User: The target is a hemerythrin-like domain-containing protein from Synechococcus. Its helical site mixes leucines and a tryptophan with glutamines, lysines and arginines. How can a minibinder cover the greasy parts while accommodating the polar and charged ones?

Target sequence: MPRAWEQKEALLEQQHNQLEQGLEDLIAGGSEPSHLPKMMHLIQKLKLHLRLEERWLSEAGCLCQGHRLSHQELLGSIEQQLPQCLNHGGLRLNLLMDVQQWFYQHRHGADAIAYARAKATQLVKQ

Starting binder, 83 residues: MTTAEKLIKLLKRIEKEGSSEESNKELIRLLKKFIDDPEATGEELFRVIMALIQTLMSVDIEIKAFKKIEKLLDKLQDKEAAQ

Predicted complex (target, then binder):
């Protein structure tokens, strides 16, 4: 029987892969105005992912304040910059590249540590 | 069928066939009904949320659906906090 954290982790990692691919696709497509709806969908998927991650890491006791604050800082930065991206393709591309860099560093830093701790916590409770 | 079962069936169909104006309208209608359902269980909420996320991995749905997903997460959190 799969464990609750393992099932949640599998979904979160699938979201990681989708978000990375989505960011890569949008950046490769450049600053076309026709990509704005896809960018908006990606941002919503990112917000949902971060909320699920916070929820499930918190349930496991593995969400520290710094991790939560880093999510709030990213989302705040996106919210601040997004209105200017509507008519400025260079600003859209810069935002996407900044989010991509943040996401890579976050996934391989804070997430990797928190997910390993959550997995270890689940095994001890057996 | 329960509203949760109807939602999961619709989401599987959207995953296979892609979204349309009609499937987006039906998705929003069912999500509103499910959010307002006092008999929806935590297990049903979790199953529907998982199916929504799985569908979103391959299909862009109407952006208004994300607000409904956030409401479902709020409802699940409230049910768990009441225990």
């Amino acid at each position: 029987m799969p464990r609750a954290w393992e099932q949640k982790e599998a979904l979160l990692e699938q979201q990681h892969n989708q978000l990375e691919q989505g960011l890569e696709d949008l950046i490769a497509g450049g600053s076309e105005p026709s990509h704005l709806p896809k960018m908006m969908h990606l941002i919503q998927k990112l917000k949902l992912h971060l909320r699920l991650e916070e929820r499930w890491l918190s349930e496991a006791g593995c969400l520290c304040q710094g991790h939560r604050l880093s999510h709030q800082e990213l989302l705040g930065s996106i919210e601040q910059q997004l209105p200017q991206c509507l008519n400025h393709g260079g600003l859209r591309l810069n935002l996407l590249m900044d989010v991509q860099q943040w996401f890579y560093q976050h996934r391989h830093g804070a997430d990797a540590i928190a997910y390993a701790r959550a997995k270890a916590t689940q095994l001890v409770k057996q | 069928m329960t509203t949760a079962e109807k939602l999961i069936k619709l989401l599987k169909r959207i995953e296979k066939e892609g979204s349309s104006e009609e499937s987006n309208k039906e998705l929003i209608r069912l999500l509103k009904k499910f959010i307002d359902d006092p008999e929806a269980t935590g297990e049903e909420l979790f199953r529907v949320i998982m199916a929504l996320i799985q569908t979103l991995m391959s299909v862009d749905i109407e952006i208004k659906a994300f607000k409904k997903i956030e409401k479902l997460l709020d409802k699940l959190q409230d049910k768990e906090a009441a225990q």

Reply: We can compare each mutant with the incumbent, the best design so far. All structures and outcomes here are computed, and none rests on an experiment.

User: What does Gln54→Leu do in the binder's third helix?

Reply: Predicted binding is essentially unchanged, so the starting design stays. Glutamine grazes target Leu11 and Gln14, while leucine rests against Leu11, a hydrophobic match that brings no clear benefit.

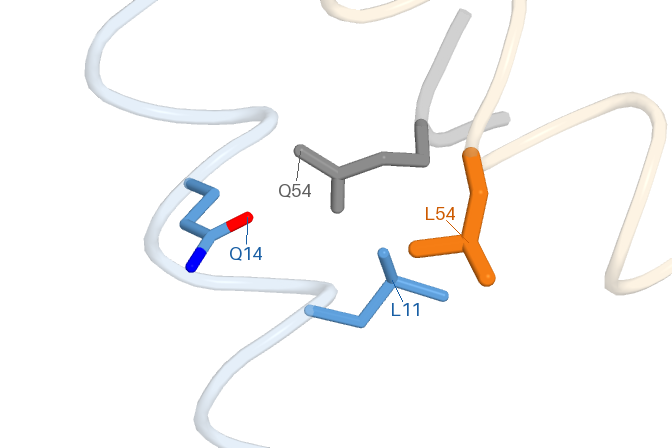
Gln54→Leu near target Leu11 and Gln14, with the old side chain gray, the new one orange and target residues blue. Only one of the repeated predictions is pictured each time, with dashes for its possible hydrogen bonds; the text follows the consensus of the predictions, so the two can differ.

User: And Leu73→Phe, in the fourth helix?

Reply: The modelled interface deteriorates. Both side chains lie against target Arg51 and Leu52, but contacts shift elsewhere, and binder Leu56 loses its backbone hydrogen bond to target Gln18. The larger ring may disturb how the helices sit.

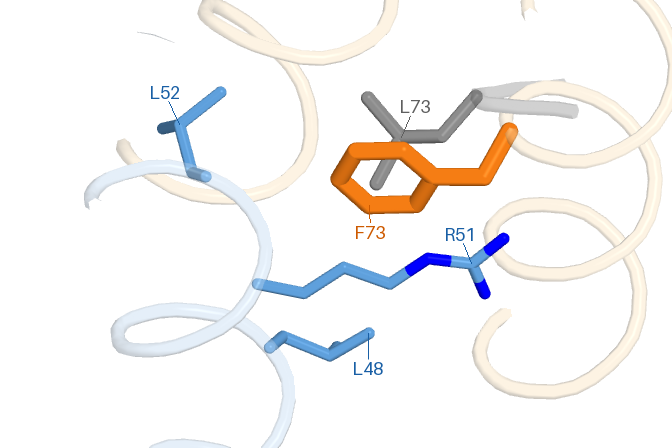
Leu73→Phe beside target Leu48, Arg51 and Leu52.

User: What about Asp60→Leu in the loop, with Gln77→Arg in helix four?

Reply: Predicted affinity is lower. Leu60 touches target Pro37 and His41 but gives up aspartate's salt bridge to Lys45. Arg77 pairs with target Glu59, yet brings positive charge near Arg55, where glutamine was neutral. The binder shifts, and either edit could be responsible.

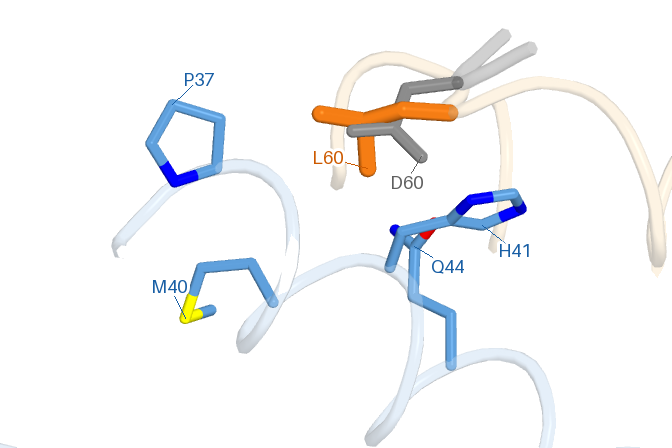
Asp60→Leu near target Pro37, Met40, His41 and Gln44, with the old binder overlaid on the new pose.

User: How does Gln54→Asn fare?

Reply: Predicted binding is greatly reduced, and no reliable docking arrangement emerges. Glutamine's faint contacts with target Leu11 and Gln14 don't explain so large a loss.

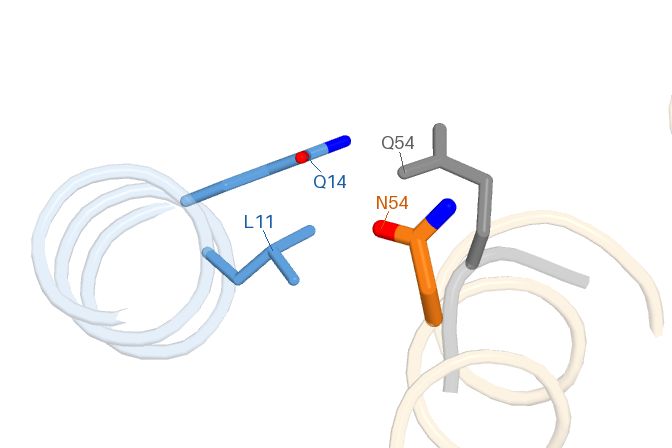
Gln54→Asn with target Leu11 and Gln14.

User: And Ser58→Asn, at the end of helix three?

Reply: Predicted affinity is about the same. Either side chain only brushes target Gln18, and serine stays.

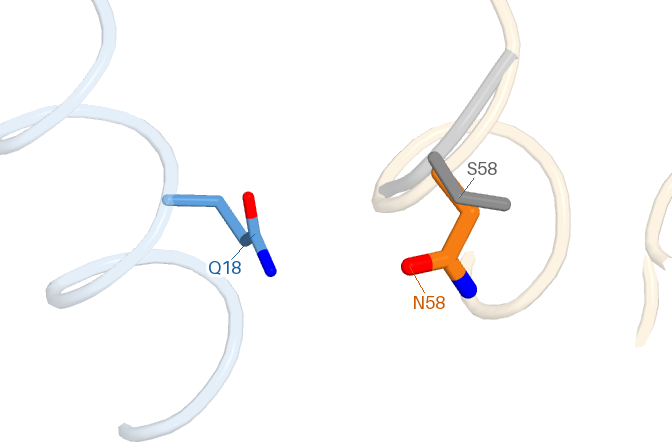
Ser58→Asn beside target Gln18.

User: What happens with Phe66→Lys in helix four?

Reply: This is predicted to destabilize the complex severely. Phenylalanine lies against target Gln44 and Lys45, whereas the mutant cannot be placed with confidence. Trading a broad ring for a positive charge near Lys45 probably costs packing and adds repulsion.

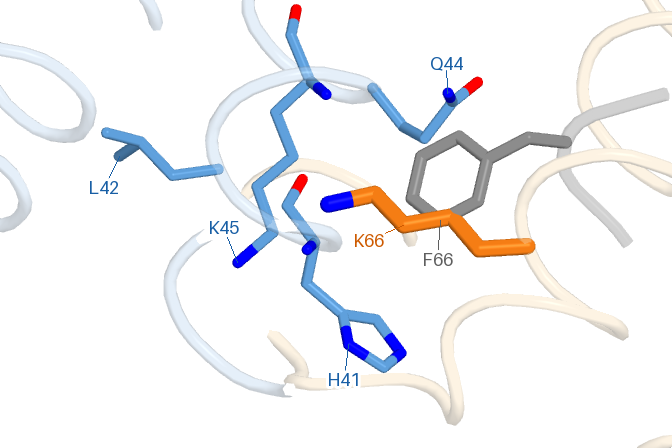
Phe66→Lys overlaid on the earlier pose, near target His41, Leu42, Gln44 and Lys45.

User: And Leu56→Asp in helix three?

Reply: The mutant is expected to be a much weaker binder. Leu56 makes backbone hydrogen bonds with target Gln18 and Lys45, while the aspartate version finds no convincing placement. A charge may be costly so near target Leu48.

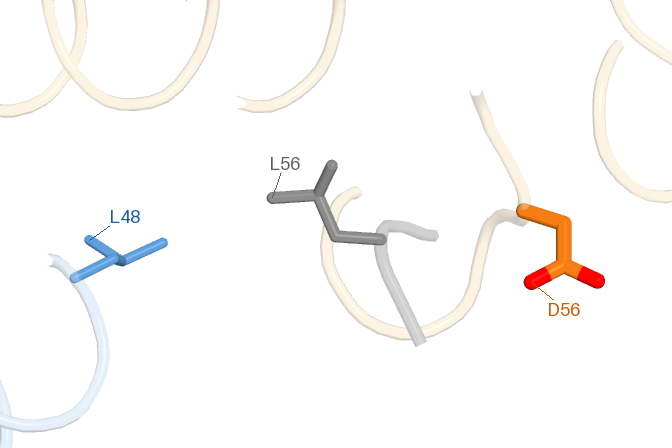
Leu56→Asp overlaid on the earlier pose, beside target Leu48.

User: What does Gln54→Lys do?

Reply: The modelled interface improves, making this mutant the incumbent. Lysine holds no lasting target contact, so the benefit seems indirect. Binder Leu56 now meets target Leu48, and binder Met57 reaches target Leu19 and Lys45, while some contacts with the target's glutamines disappear. Better hydrophobic packing may account for the gain.

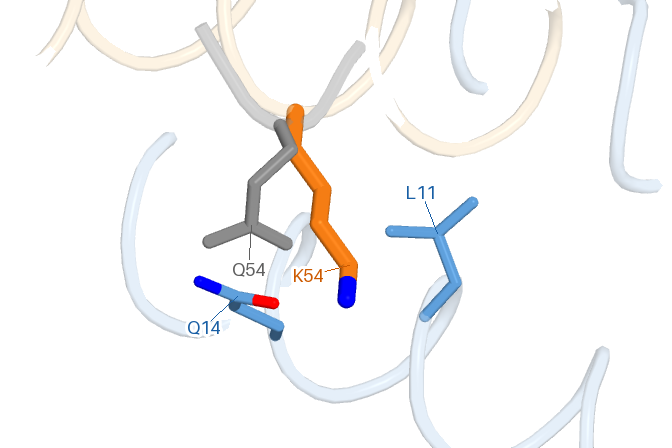
Gln54→Lys near target Leu11 and Gln14.

User: With Lys54 carried forward, what about Leu73→Tyr?

Reply: Predicted affinity is far lower. In the incumbent, leucine contacts target Leu52 and Arg55, with a backbone hydrogen bond to the latter. Tyrosine meets Arg51 instead, and the binder moves. As with phenylalanine, an aromatic ring seems to fit poorly.

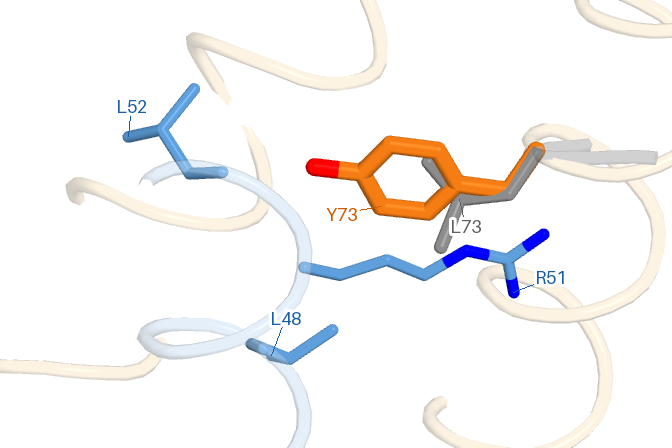
Leu73→Tyr near target Leu48, Arg51 and Leu52, with the old binder overlaid on the new pose.

User: And Ile53→Lys in helix three, together with Phe66→Tyr?

Reply: The modelled interface deteriorates sharply. Lys53 keeps isoleucine's neighbours, target Leu11 and Leu52, but puts a charge among them. Tyr66 hydrogen-bonds to the backbone of target Gln44 while losing the ring's contacts with Lys45 and Leu48. Both add polarity near leucines, and their effects can't be separated.

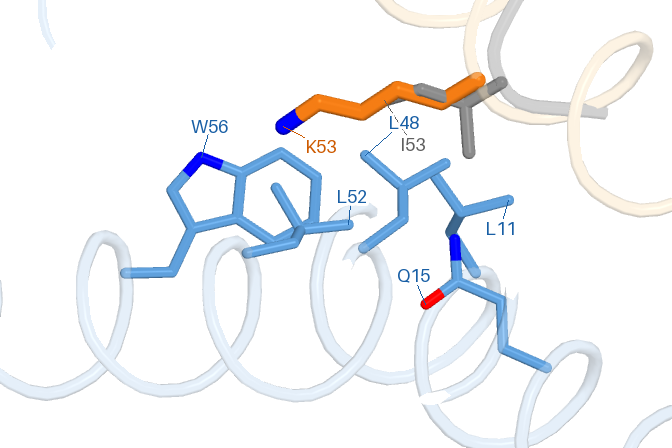
Ile53→Lys among target Leu11, Gln15, Leu48, Leu52 and Trp56.

User: How about Met57→His in helix three?

Reply: Predicted binding is much reduced. Methionine spans target Gln15, Leu19 and Lys45, whereas histidine engages only Gln18. Its hydrogen bond there apparently cannot replace the reach of a flexible, nonpolar chain.

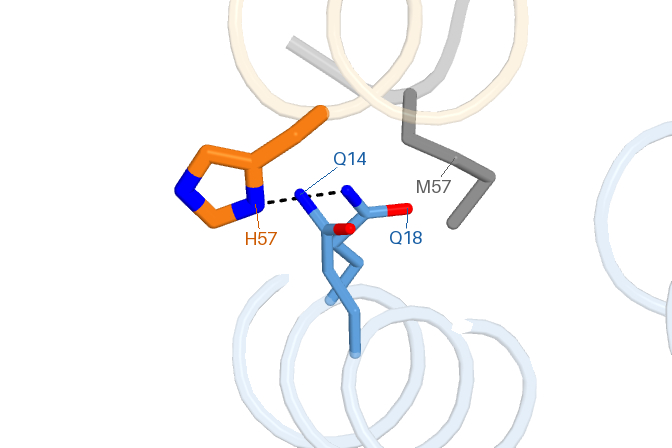
Met57→His near target Gln14 and Gln18, with the old binder overlaid on the new pose.

User: What follows from Leu56→Gln?

Reply: It is predicted to destabilize the complex greatly. Leucine's contact with target Leu48 vanishes, glutamine finds no stable partner, and the binder shifts. Since both aspartate and neutral glutamine fare badly, this position probably needs hydrophobicity.

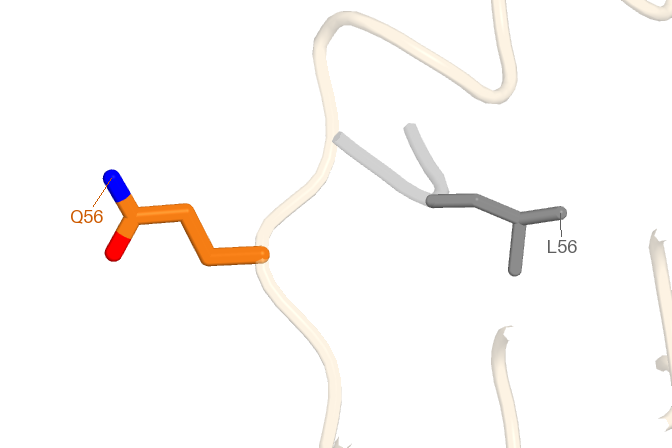
Leu56→Gln, with the old binder overlaid on the new pose.

User: And Met57→Thr?

Reply: A weaker binder is expected. Threonine touches target Gln14 in place of Gln15, Leu19 and Lys45, and binder Leu56 and Phe66 both leave target Leu48. The short, branched side chain probably cannot fill methionine's space.

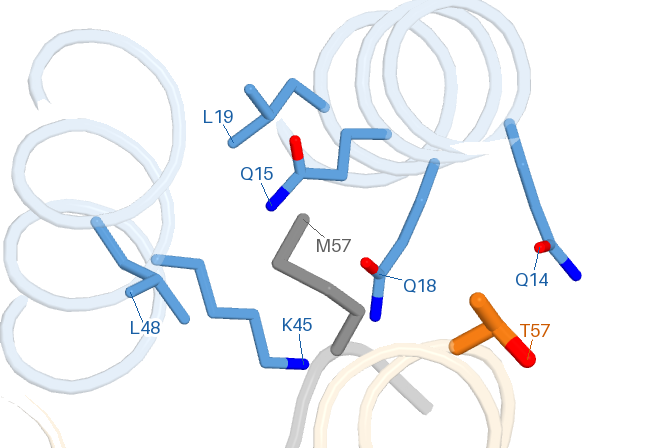
Met57→Thr among target Gln14, Gln15, Gln18, Leu19, Lys45 and Leu48.

User: What about Val59→Leu in the loop?

Reply: Predicted binding is reduced. Valine skims target Lys45, and leucine gains a backbone hydrogen bond to it. However, binder Leu56 and Leu73 lose target Leu48 and Leu52 respectively, which may outweigh that bond.

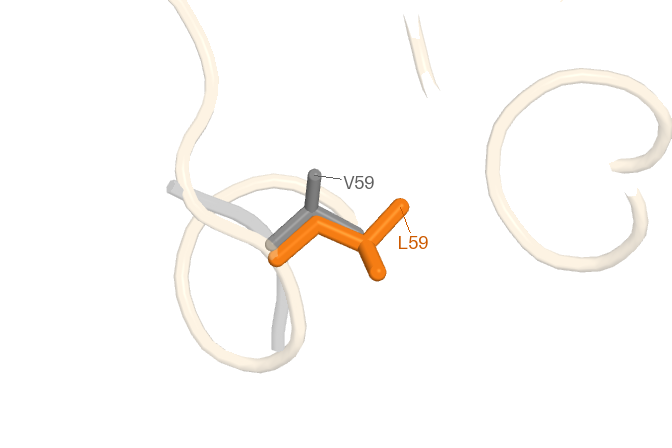
Val59→Leu in close-up.

User: How do Lys54→Asn and Met57→Leu fare together?

Reply: Predicted affinity is much lower, with no trustworthy pose. Lys54 has no regular partner to lose, while Met57 has target Gln15, Leu19 and Lys45. Still, Asn54 alone is very damaging in the starting design, so the blame can't be assigned to leucine.

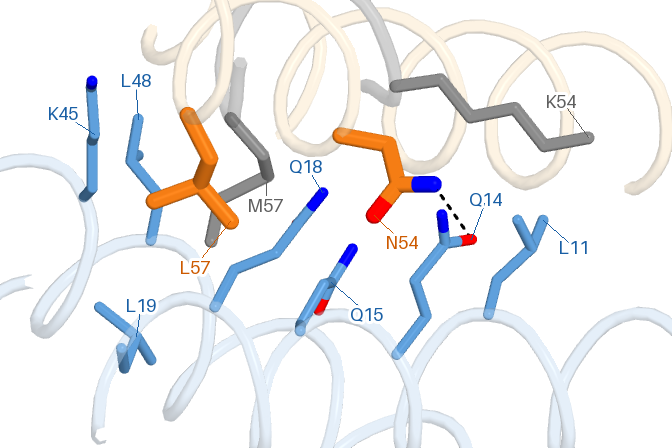
Lys54→Asn and Met57→Leu, with target residues including Leu11, Gln15, Leu19 and Lys45.

User: And Phe46→Arg in helix three, paired with Leu73→Tyr?

Reply: The modelled interface deteriorates badly. Phenylalanine touches target Arg3, but arginine keeps no contact, perhaps through repulsion, and binder Glu43 loses its salt bridge to Arg3. Tyr73 stays against target Leu52 and Arg55 without leucine's backbone hydrogen bond. Tyrosine alone is already very unfavorable, so arginine's share is uncertain.

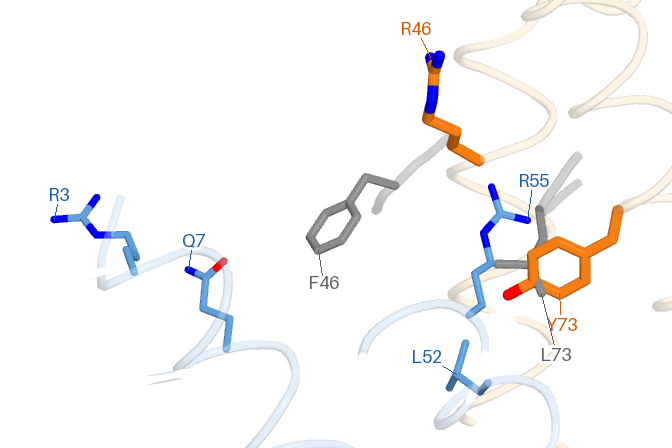
Phe46→Arg and Leu73→Tyr with target Arg3, Gln7, Leu52 and Arg55.

User: What about Lys64→Pro and Ala81→Lys, both in helix four?

Reply: The pair is predicted to stabilize the complex, and both join Lys54 in the incumbent. Neither position holds a target contact before or after. Elsewhere, binder Met57 gains target Leu48 and binder Glu62 hydrogen-bonds to target His41, though other packing is lost. Proline might stiffen the start of the helix, and lysine might suit its far end, but neither edit can be credited alone.

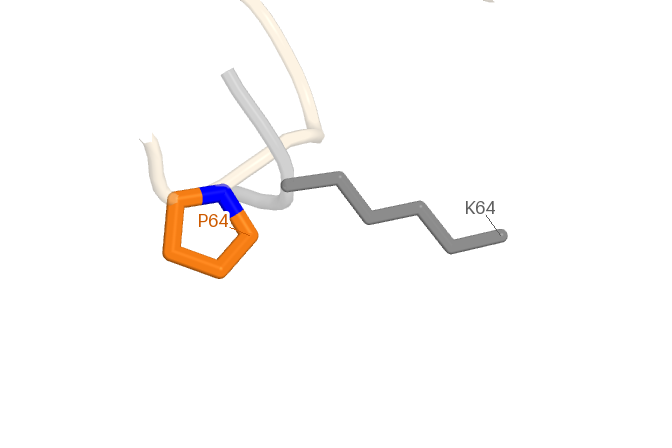
Lys64→Pro in close-up.

User: And Ser58→Lys on that background?

Reply: Predicted affinity is higher, so this mutant becomes the incumbent. Serine lightly touches target Gln18 and Lys45, and lysine adds only a glancing contact with Gln14. Binder Ile53 gains target Trp56, binder Lys54 meets target Leu11, and a backbone hydrogen bond from binder Ile61 replaces Glu62's bond to target His41. The benefit may come from this resettling.

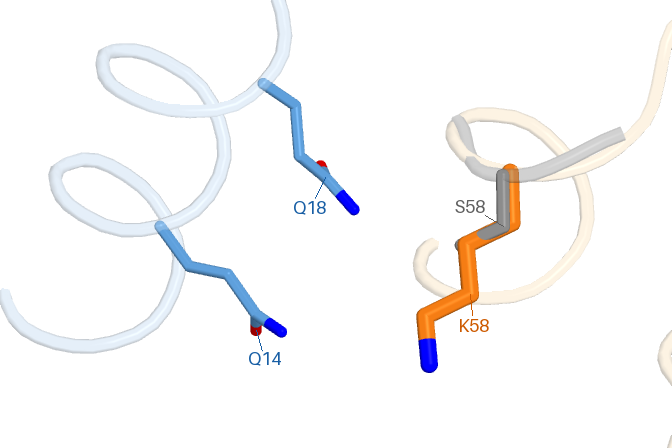
Ser58→Lys near target Gln14 and Gln18.

User: Which design comes out best overall?

Reply: The one carrying Gln54→Lys, Ser58→Lys, Lys64→Pro and Ala81→Lys. It is expected to be a far stronger binder than the start, and its interface is modelled with confidence.

Final sequence: MTTAEKLIKLLKRIEKEGSSEESNKELIRLLKKFIDDPEATGEELFRVIMALIKTLMKVDIEIPAFKKIEKLLDKLQDKEKAQ

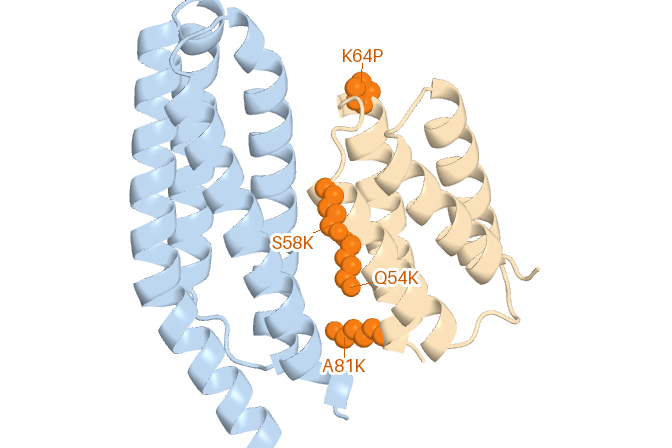
The final complex, with the target pale blue, the binder pale orange and side chains that differ from the start as orange spheres.

User: So what does this target want from a binder?

Reply: The predictions favor a hydrophobic centre: binder Met50 and Ile53 against target Leu11 and Trp56, and binder Leu56, Met57 and Phe66 around target Leu48. Position 57 seems to suit a long, flexible, nonpolar chain, and position 66 a nonpolar ring.

Around that centre, the favored design sets acids against positive charges. Binder Asp60 pairs with target Lys38 and Lys45, binder Glu70 and Asp74 with target Arg51, and binder Asp78 with target Arg55.

The predictions disfavor polar replacements in the centre, even those that add a hydrogen bond, as well as aromatic rings at binder position 73 and asparagine at 54. The predicted gains come from positions with little direct contact, including lysines at 54 and 58, with the central side chains left in place.